# Mutating a minibinder against a Spirochaetales restriction endonuclease

The target was a restriction endonuclease from a Spirochaetales bacterium.

Target sequence: MNFKADRFVEELYSAYELFLLKNGKADGSDVFLDKLYPLLVPMARARKEYDKQAYAFDVARLFEEKELVLKNGKRFQFGPSRNINKALRILDSTGREHFLATIRFF

Starting binder sequence: MKLSEEDAEALEEIQKAADDLESFVEKQDLDEELSEKISERFQSIYSLIVKLLRTGEFDEKGLEVLEKAFEEIKEDVENQ

Predicted structure:
Amino acid sequence: MNFKADRFVEELYSAYELFLLKNGKADGSDVFLDKLYPLLVPMARARKEYDKQAYAFDVARLFEEKELVLKNGKRFQFGPSRNINKALRILDSTGREHFLATIRFF
Amino acid sequence: MKLSEEDAEALEEIQKAADDLESFVEKQDLDEELSEKISERFQSIYSLIVKLLRTGEFDEKGLEVLEKAFEEIKEDVENQ
Repeated sequence: MNFKADRFVEELYSAYELFLLKNGKADGSDVFLDKLYPLLVPMARARKEYDKQAYAFDVARLFEEKELVLKNGKRFQFGPSRNINKALRILDSTGREHFLATIRFF
Repeated sequence: MKLSEEDAEALEEIQKAADDLESFVEKQDLDEELSEKISERFQSIYSLIVKLLRTGEFDEKGLEVLEKAFEEIKEDVENQ
């Protein structure tokens, strides 16, 4: 399956909204990326097994597309973590490491 | 907004059903076009769940709509 950042970001947003509702969080809240992963499996990855490394790869691809705008006009922003054990480790297109903890849509 | 206990339990059952359907779809030999369509249908189901919860329509009628959406995925796979 070919990765497309615009599809992935829409899938991630649906998981994000569901997480906010399940946990009573306000719109626009920062949500840990590791909490969204379990919600993506049935939505976006029905064709193959989707482990945490595949998720990290997709997030890394999305990280390179920070200017994407969702169909509803929202944008997204990744947030860092003080505790790297809760952060998703990704590699950018130059091979540099980034530790991304949260995402919010606004 | 925090979910009621009834809505939270129903949501967990729906997520389990979606996991089961995903497992069924994973076993199928889908062409790329159908695979993309099925992925979009799953995304639409999650969007519908959010909409029903936000509008207070996460009731028996709303659950029937969701069940129909799951059946449409099965039908698309079986009729390819």

All structures and effects on binding were computed rather than measured, and they may be mistaken.

## 1. L11H

Were L11H adopted, the prediction ran, the target would be held more weakly than by the starting design. The mutation put a polar ring in place of a hydrophobic leucine in the binder's first helix. Neither the starting design nor the variant had a reliable placement on the target, so contacts could not explain the difference. L11 was kept.

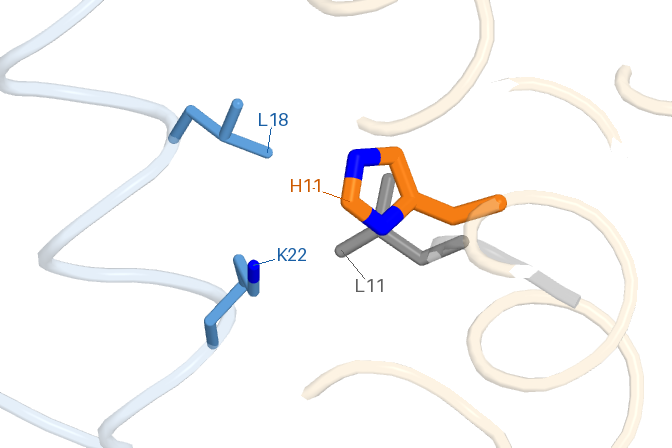
Binder mutation L11H, with the old side chain in gray, the new one in orange, and target residues L18 and K22 in blue. These views use one predicted model apiece and draw its polar contacts as dashes; only those that persist from model to model count as bonds in the text.

## 2. E32D

With E32D in place, the target was predicted to be engaged about as well as by the starting design. This second-helix side chain became one carbon shorter and kept its negative charge. The binder's position remained uncertain, and the mutation was not retained.

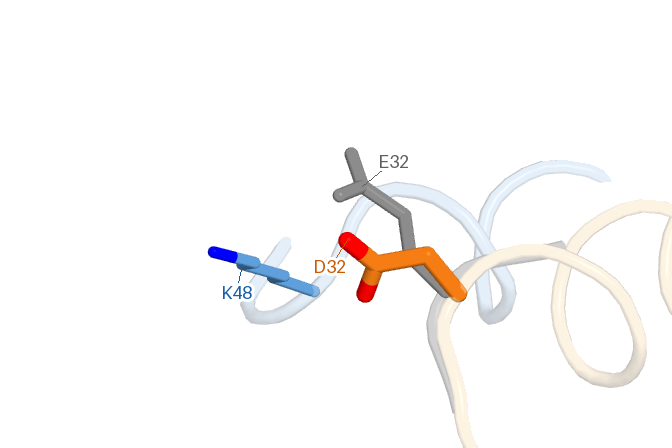
E32D with target K48, the old binder overlaid on the new pose.

## 3. Q15Y

Q15Y, compared with the starting design, came out worse in predicted binding. A flexible amide in the first helix gave way to a bulkier aromatic ring. With no dependable pose for either design, the cause was unclear, and Q15 stayed.

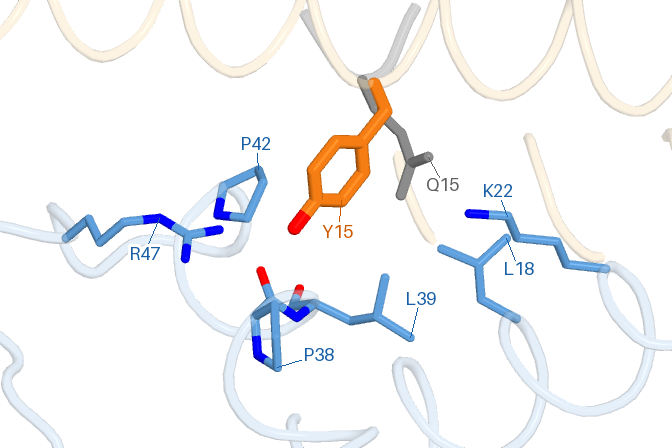
Q15Y with target L18, K22, P38, L39, P42 and R47.

## 4. Q43F

Q43F in the binder left modelled binding about as it was. Phenylalanine gave this second-helix position a nonpolar ring and removed the side chain's ability to form hydrogen bonds. No well-defined complex emerged, and the variant was set aside.

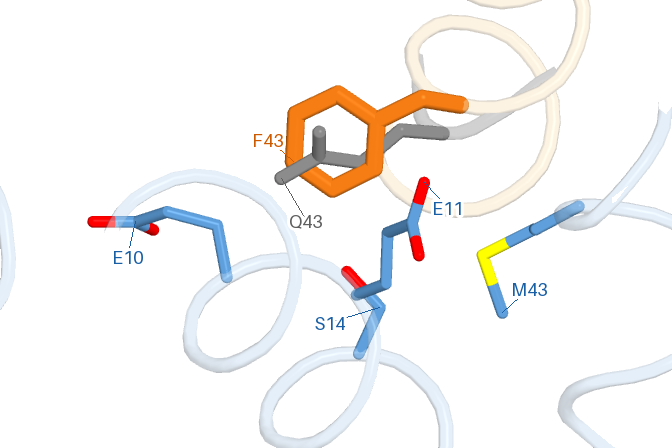
Q43F with target E10, E11, S14 and M43.

## 5. Y46R

Had Y46R been adopted, a weaker hold on the target would have been expected. It exchanged an aromatic side chain in the second helix for a long, positively charged one. The docking was too uncertain to tie the loss to any contact, and Y46 was kept.

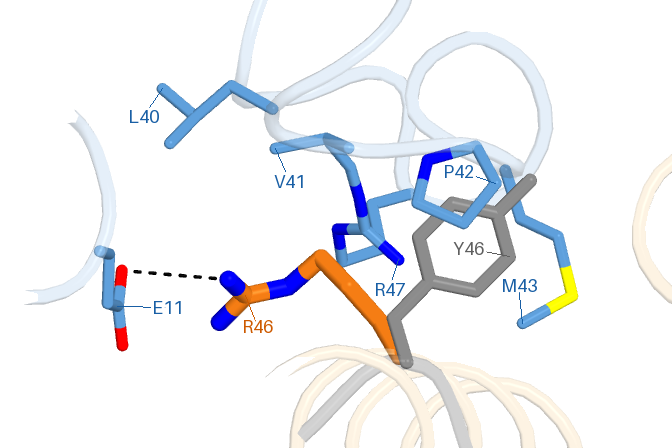
Y46R with target E11, L40, V41, P42, M43 and R47, the old binder overlaid on the new pose.

## 6. V50Y

With V50Y in place, the modelled binder engaged the target less well than the starting design did. A compact hydrophobic residue in the second helix became a much larger aromatic one. The bulk may have been hard to accommodate, though there was no trustworthy pose to confirm it. V50 stayed.

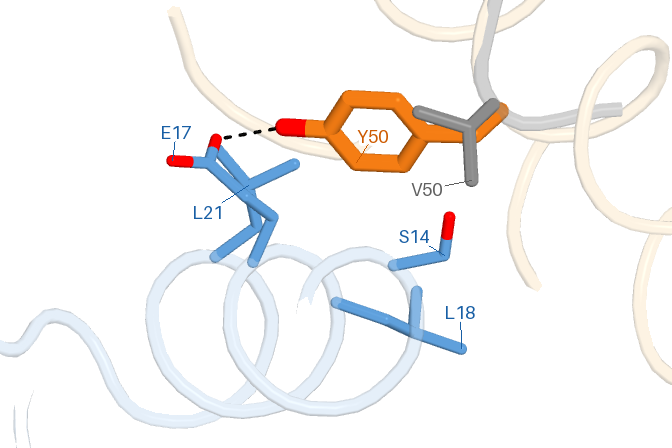
V50Y with target S14, E17, L18 and L21, the old binder overlaid on the new pose.

## 7. L11E

L11E, set against the starting design, gave poorer predicted binding and was dropped. The binder's placement was again unresolved. Since histidine and glutamate had both fared worse than leucine, this first-helix position seemed to prefer a hydrophobic side chain.

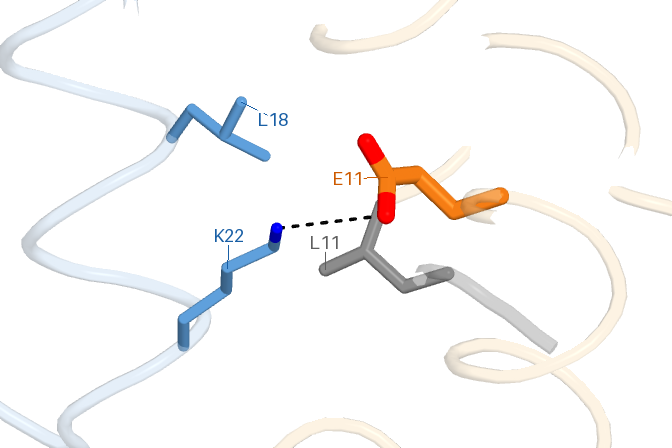
L11E with target L18 and K22.

## 8. S39Y+F42Y

S39Y+F42Y weakened computed binding to the target. The mutations lay about a turn apart on the second helix, one greatly enlarging a serine and the other adding a hydroxyl to a nonpolar ring. They came together and yielded no reliable pose, so neither could be singled out. Both were discarded.

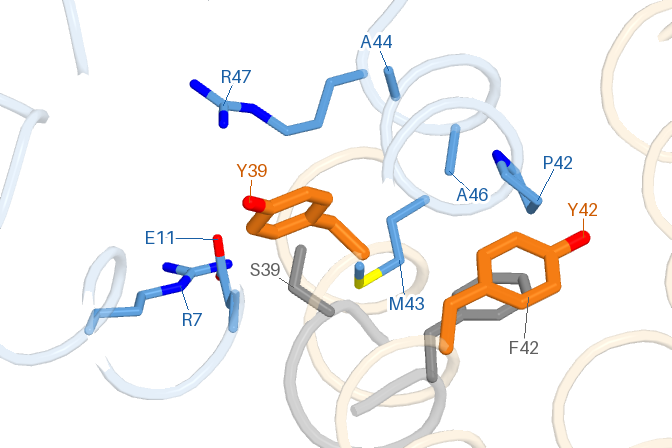
S39Y+F42Y with target R7, E11, P42, M43, A44, A46 and R47.

## 9. E22D

If E22D were adopted, the target was expected to be held about as tightly as before. The mutation shortened an acidic side chain in the first helix without altering its charge. The binding mode stayed undefined, and the variant was not carried forward.

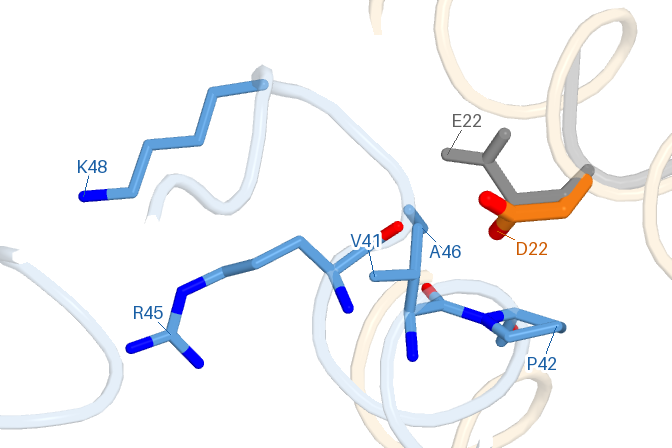
E22D with target V41, P42, R45, A46 and K48.

## 10. L3E+Q15E

With L3E+Q15E in place, predicted engagement was worse than for the starting design. The pair added negative charge to the binder's N-terminal loop and first helix. There were no dependable contacts by which to apportion the loss, and neither mutation was kept.

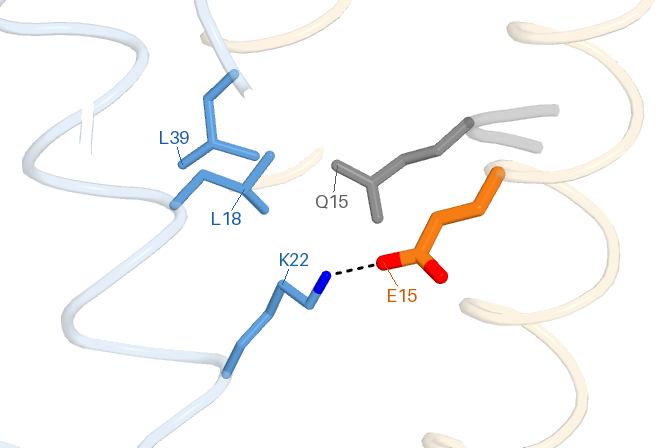
Q15E with target L18, K22 and L39.

## 11. L3Y

L3Y, relative to the starting design, was predicted to bind worse. It replaced the leucine in the N-terminal loop with a larger, partly polar ring. The pose was still too doubtful to supply a reason, and the starting design remained the best design so far.

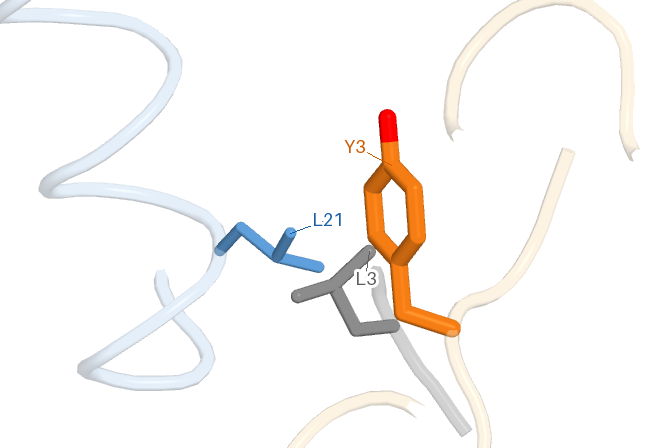
L3Y with target L21, the old binder overlaid on the new pose.

## 12. Q43H

Q43H in the binder greatly strengthened predicted binding. Where the glutamine design had lacked a settled pose, this variant had a well-defined one. From the second helix, H43 rested against target E10, E11 and M43, and it formed hydrogen bonds to the backbone of target E10 and to target S14.

Histidine combines a flat packing surface with ring nitrogens that can donate or accept hydrogen bonds. That combination probably suited this partly polar site, since glutamine offered polarity without a ring, and phenylalanine, a ring without polarity, had brought no gain. The variant became the best design so far.

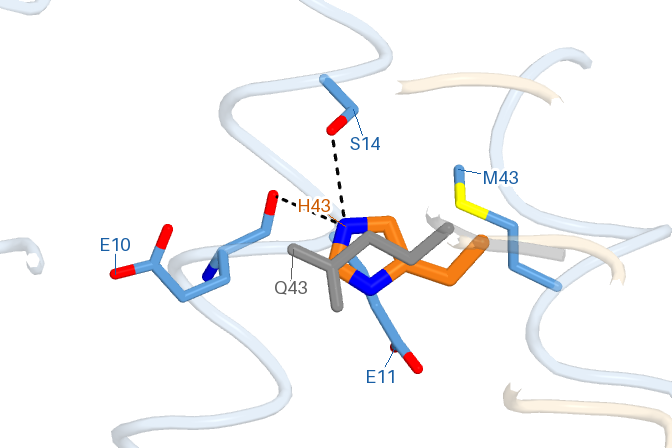
Q43H with target E10, E11, S14 and M43.

## 13. E22H

Were E22H added, the predictions indicated, the target would be held more tightly than by the best design so far. In the first helix, E22 had lain against target P42 and R45 and formed a salt bridge with R45. H22 gave up that bridge and sat against target V41 and P42, a nonpolar patch that plausibly suited a ring better than a carboxylate.

Elsewhere, binder L30 gained contact with target R47, and binder E12 lost its salt bridge to target K22. Binder E26 was also no longer close to the like-charged target E49, so reduced repulsion may have contributed. E22H was carried forward alongside Q43H.

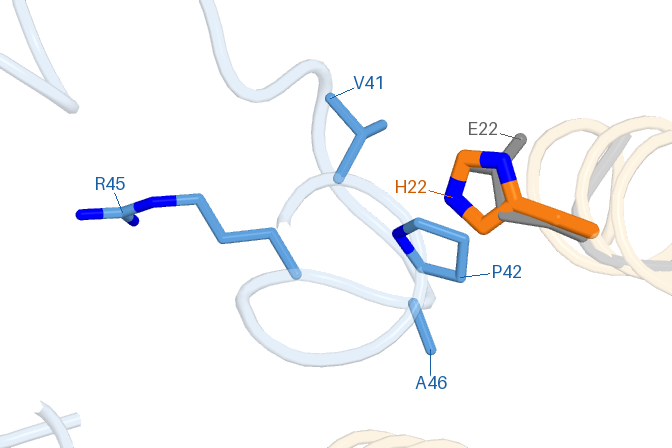
E22H with target V41, P42, R45 and A46.

## 14. A18I+S47Q

With A18I+S47Q in place, the target was predicted to be engaged better than by the best design so far. In the first helix, A18 had made no consistent contact, whereas the larger I18 reached target P42. In the second helix, S47 had formed a hydrogen bond to target S14, which Q47 only grazed.

Binder Y46 also gained a hydrogen bond to the backbone of target L39, while binder L30 lost its contact with target R47. Extra hydrophobic packing on the proline was a plausible source of the gain, but neither mutation was tested alone, so the credit belonged to the pair. Both were kept.

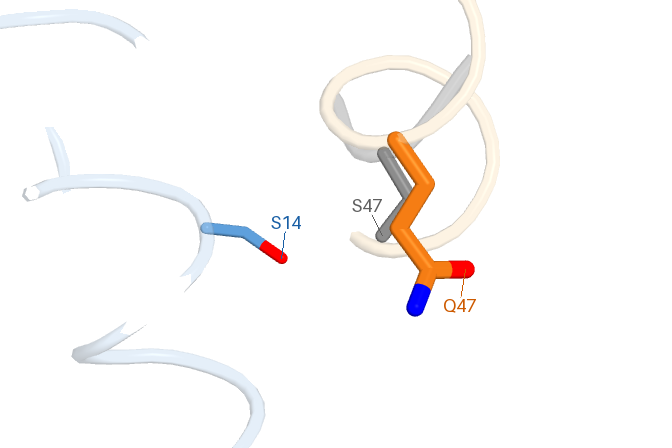
S47Q with target S14.

## 15. E67D

E67D, compared with the best design so far, came out roughly equivalent in predicted binding. Neither acid at this third-helix position made lasting contact with the target, which fitted the neutral result. The hydrogen bond from binder S39 to the backbone of target A46 disappeared at no evident cost. E67 was retained.

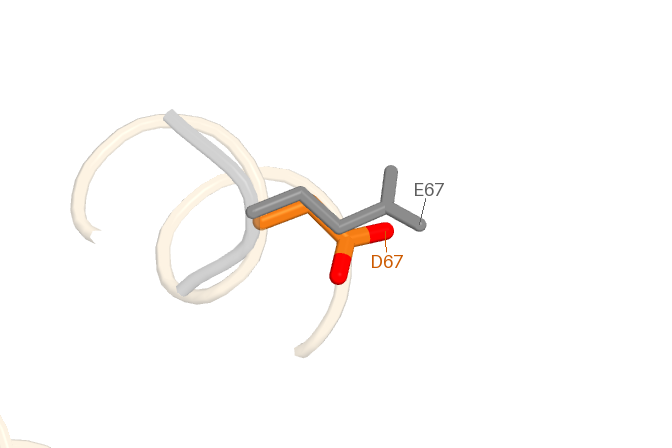
E67D, with no target residue near enough to be drawn.

## 16. H43Y

H43Y in the binder weakened modelled binding. Y43 still lay against target E10, E11 and M43, and against S14 as well, but the histidine's hydrogen bonds to the E10 backbone and to S14 were gone. Together with the phenylalanine variant, this suggested that an aromatic ring alone was not enough. Tyrosine's hydroxyl sits farther out than histidine's nitrogens and probably could not meet the same partners. H43 stayed.

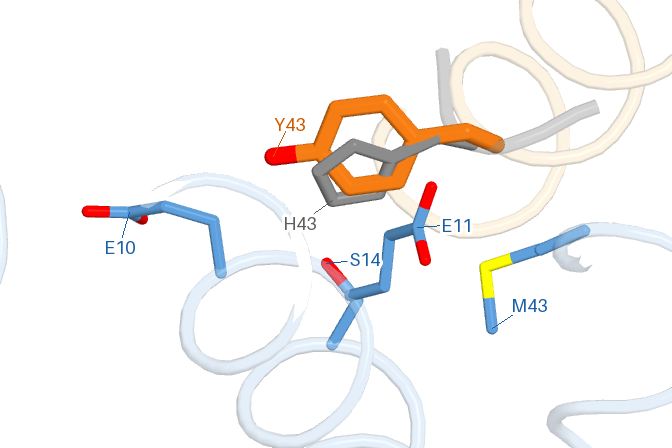
H43Y with target E10, E11, S14 and M43.

## 17. S39N

Had S39N been adopted, the predicted hold on the target would have been about equally tight. In the second helix, S39 had formed a hydrogen bond to the backbone of target A46. N39 bonded to the backbone of target A44 instead and touched target M43 and A44. One small polar side chain apparently stood in for the other, and S39 was left in place.

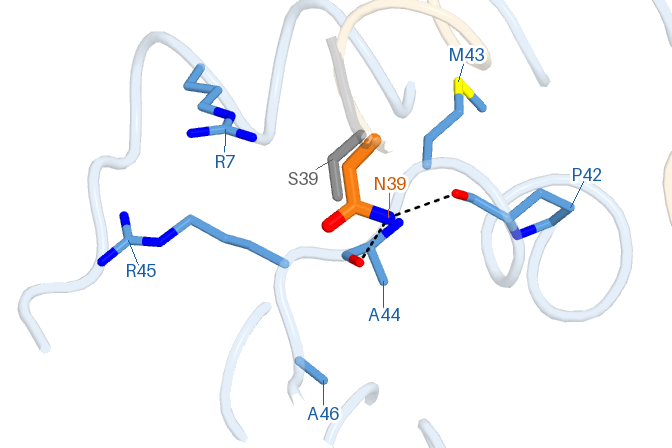
S39N with target R7, P42, M43, A44, R45 and A46.

## 18. L53Q

With L53Q in place, computed engagement of the target was worse than for the best design so far. Both side chains contacted target L21 from the second helix, but a polar amide was probably a poorer partner for that leucine.

Other contacts shifted too. Binder L11 traded target L18 for L21, and binder Y46 gained packing against target S14 and A15. The hydrogen bonds from binder S39 to the target A46 backbone and from binder H43 to target S14 were lost, so the cost may have been spread along the helix. L53 was kept.

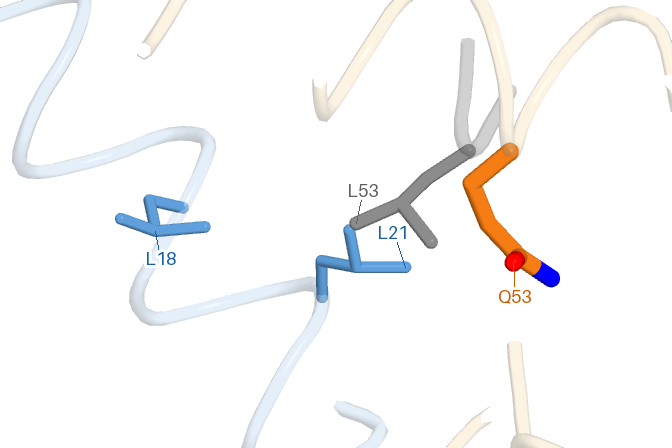
L53Q with target L18 and L21.

## 19. V25W

V25W, set against the best design so far, was far worse in predicted binding. In the first helix, V25 had only brushed target A46, and W25 made similarly faint contact with target P42. Binder S39 lost its hydrogen bond to the target A46 backbone, but E67D had lost the same bond without penalty, so the contacts did not account for so large a drop. The bulky indole may have disturbed the binder's own packing or its seating on the target. The mutation was rejected.

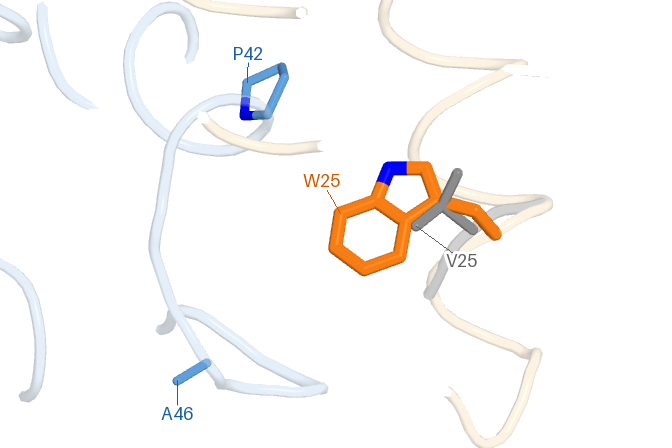
V25W with target P42 and A46.

## The final design and what the target favored

The best design overall carried A18I+E22H+Q43H+S47Q. It was predicted to bind far better than the starting design, with a confidently modelled interface.

Final binder sequence: MKLSEEDAEALEEIQKAIDDLHSFVEKQDLDEELSEKISERFHSIYQLIVKLLRTGEFDEKGLEVLEKAFEEIKEDVENQ

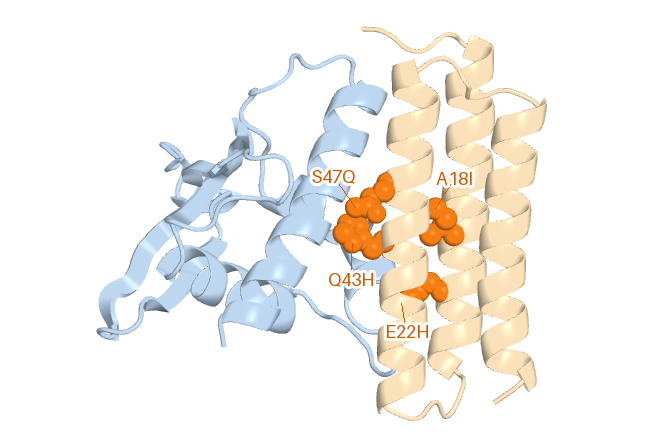
The whole final complex, with the target in pale blue, the binder in pale orange, and the side chains that differ from the start as orange spheres.

Above all, the predictions favored histidine at binder position 43, where a compact polar ring could pack against target E10, E11 and M43 while hydrogen bonding to the E10 backbone and S14. They also favored covering the target's nonpolar stretch from V41 to M43, which binder I18, H22 and F42 did together, even at the expense of a salt bridge from position 22.

A second hydrophobic patch, formed by target L18, L21 and L39, was met by binder L11, Y46, V50 and L53. Here the predictions preferred aliphatic side chains at 11, 50 and 53, and tyrosine at 46, which both packed and bonded to the target backbone.

Polar contacts completed the modelled interface. Binder Q15 formed a hydrogen bond to target K22, and either serine or asparagine at binder position 39 reached the target backbone. Binder E36 formed a salt bridge with target R7, and binder R54 with target E17 and D27, although neither binder position was varied.

The predictions argued against polar or charged replacements at binder positions 11, 46 and 53, and against large aromatic side chains at 15, 43, 50 and especially 25. On the whole they favored snug hydrophobic packing on the target's two nonpolar patches, with a hydrogen-bonding histidine at position 43.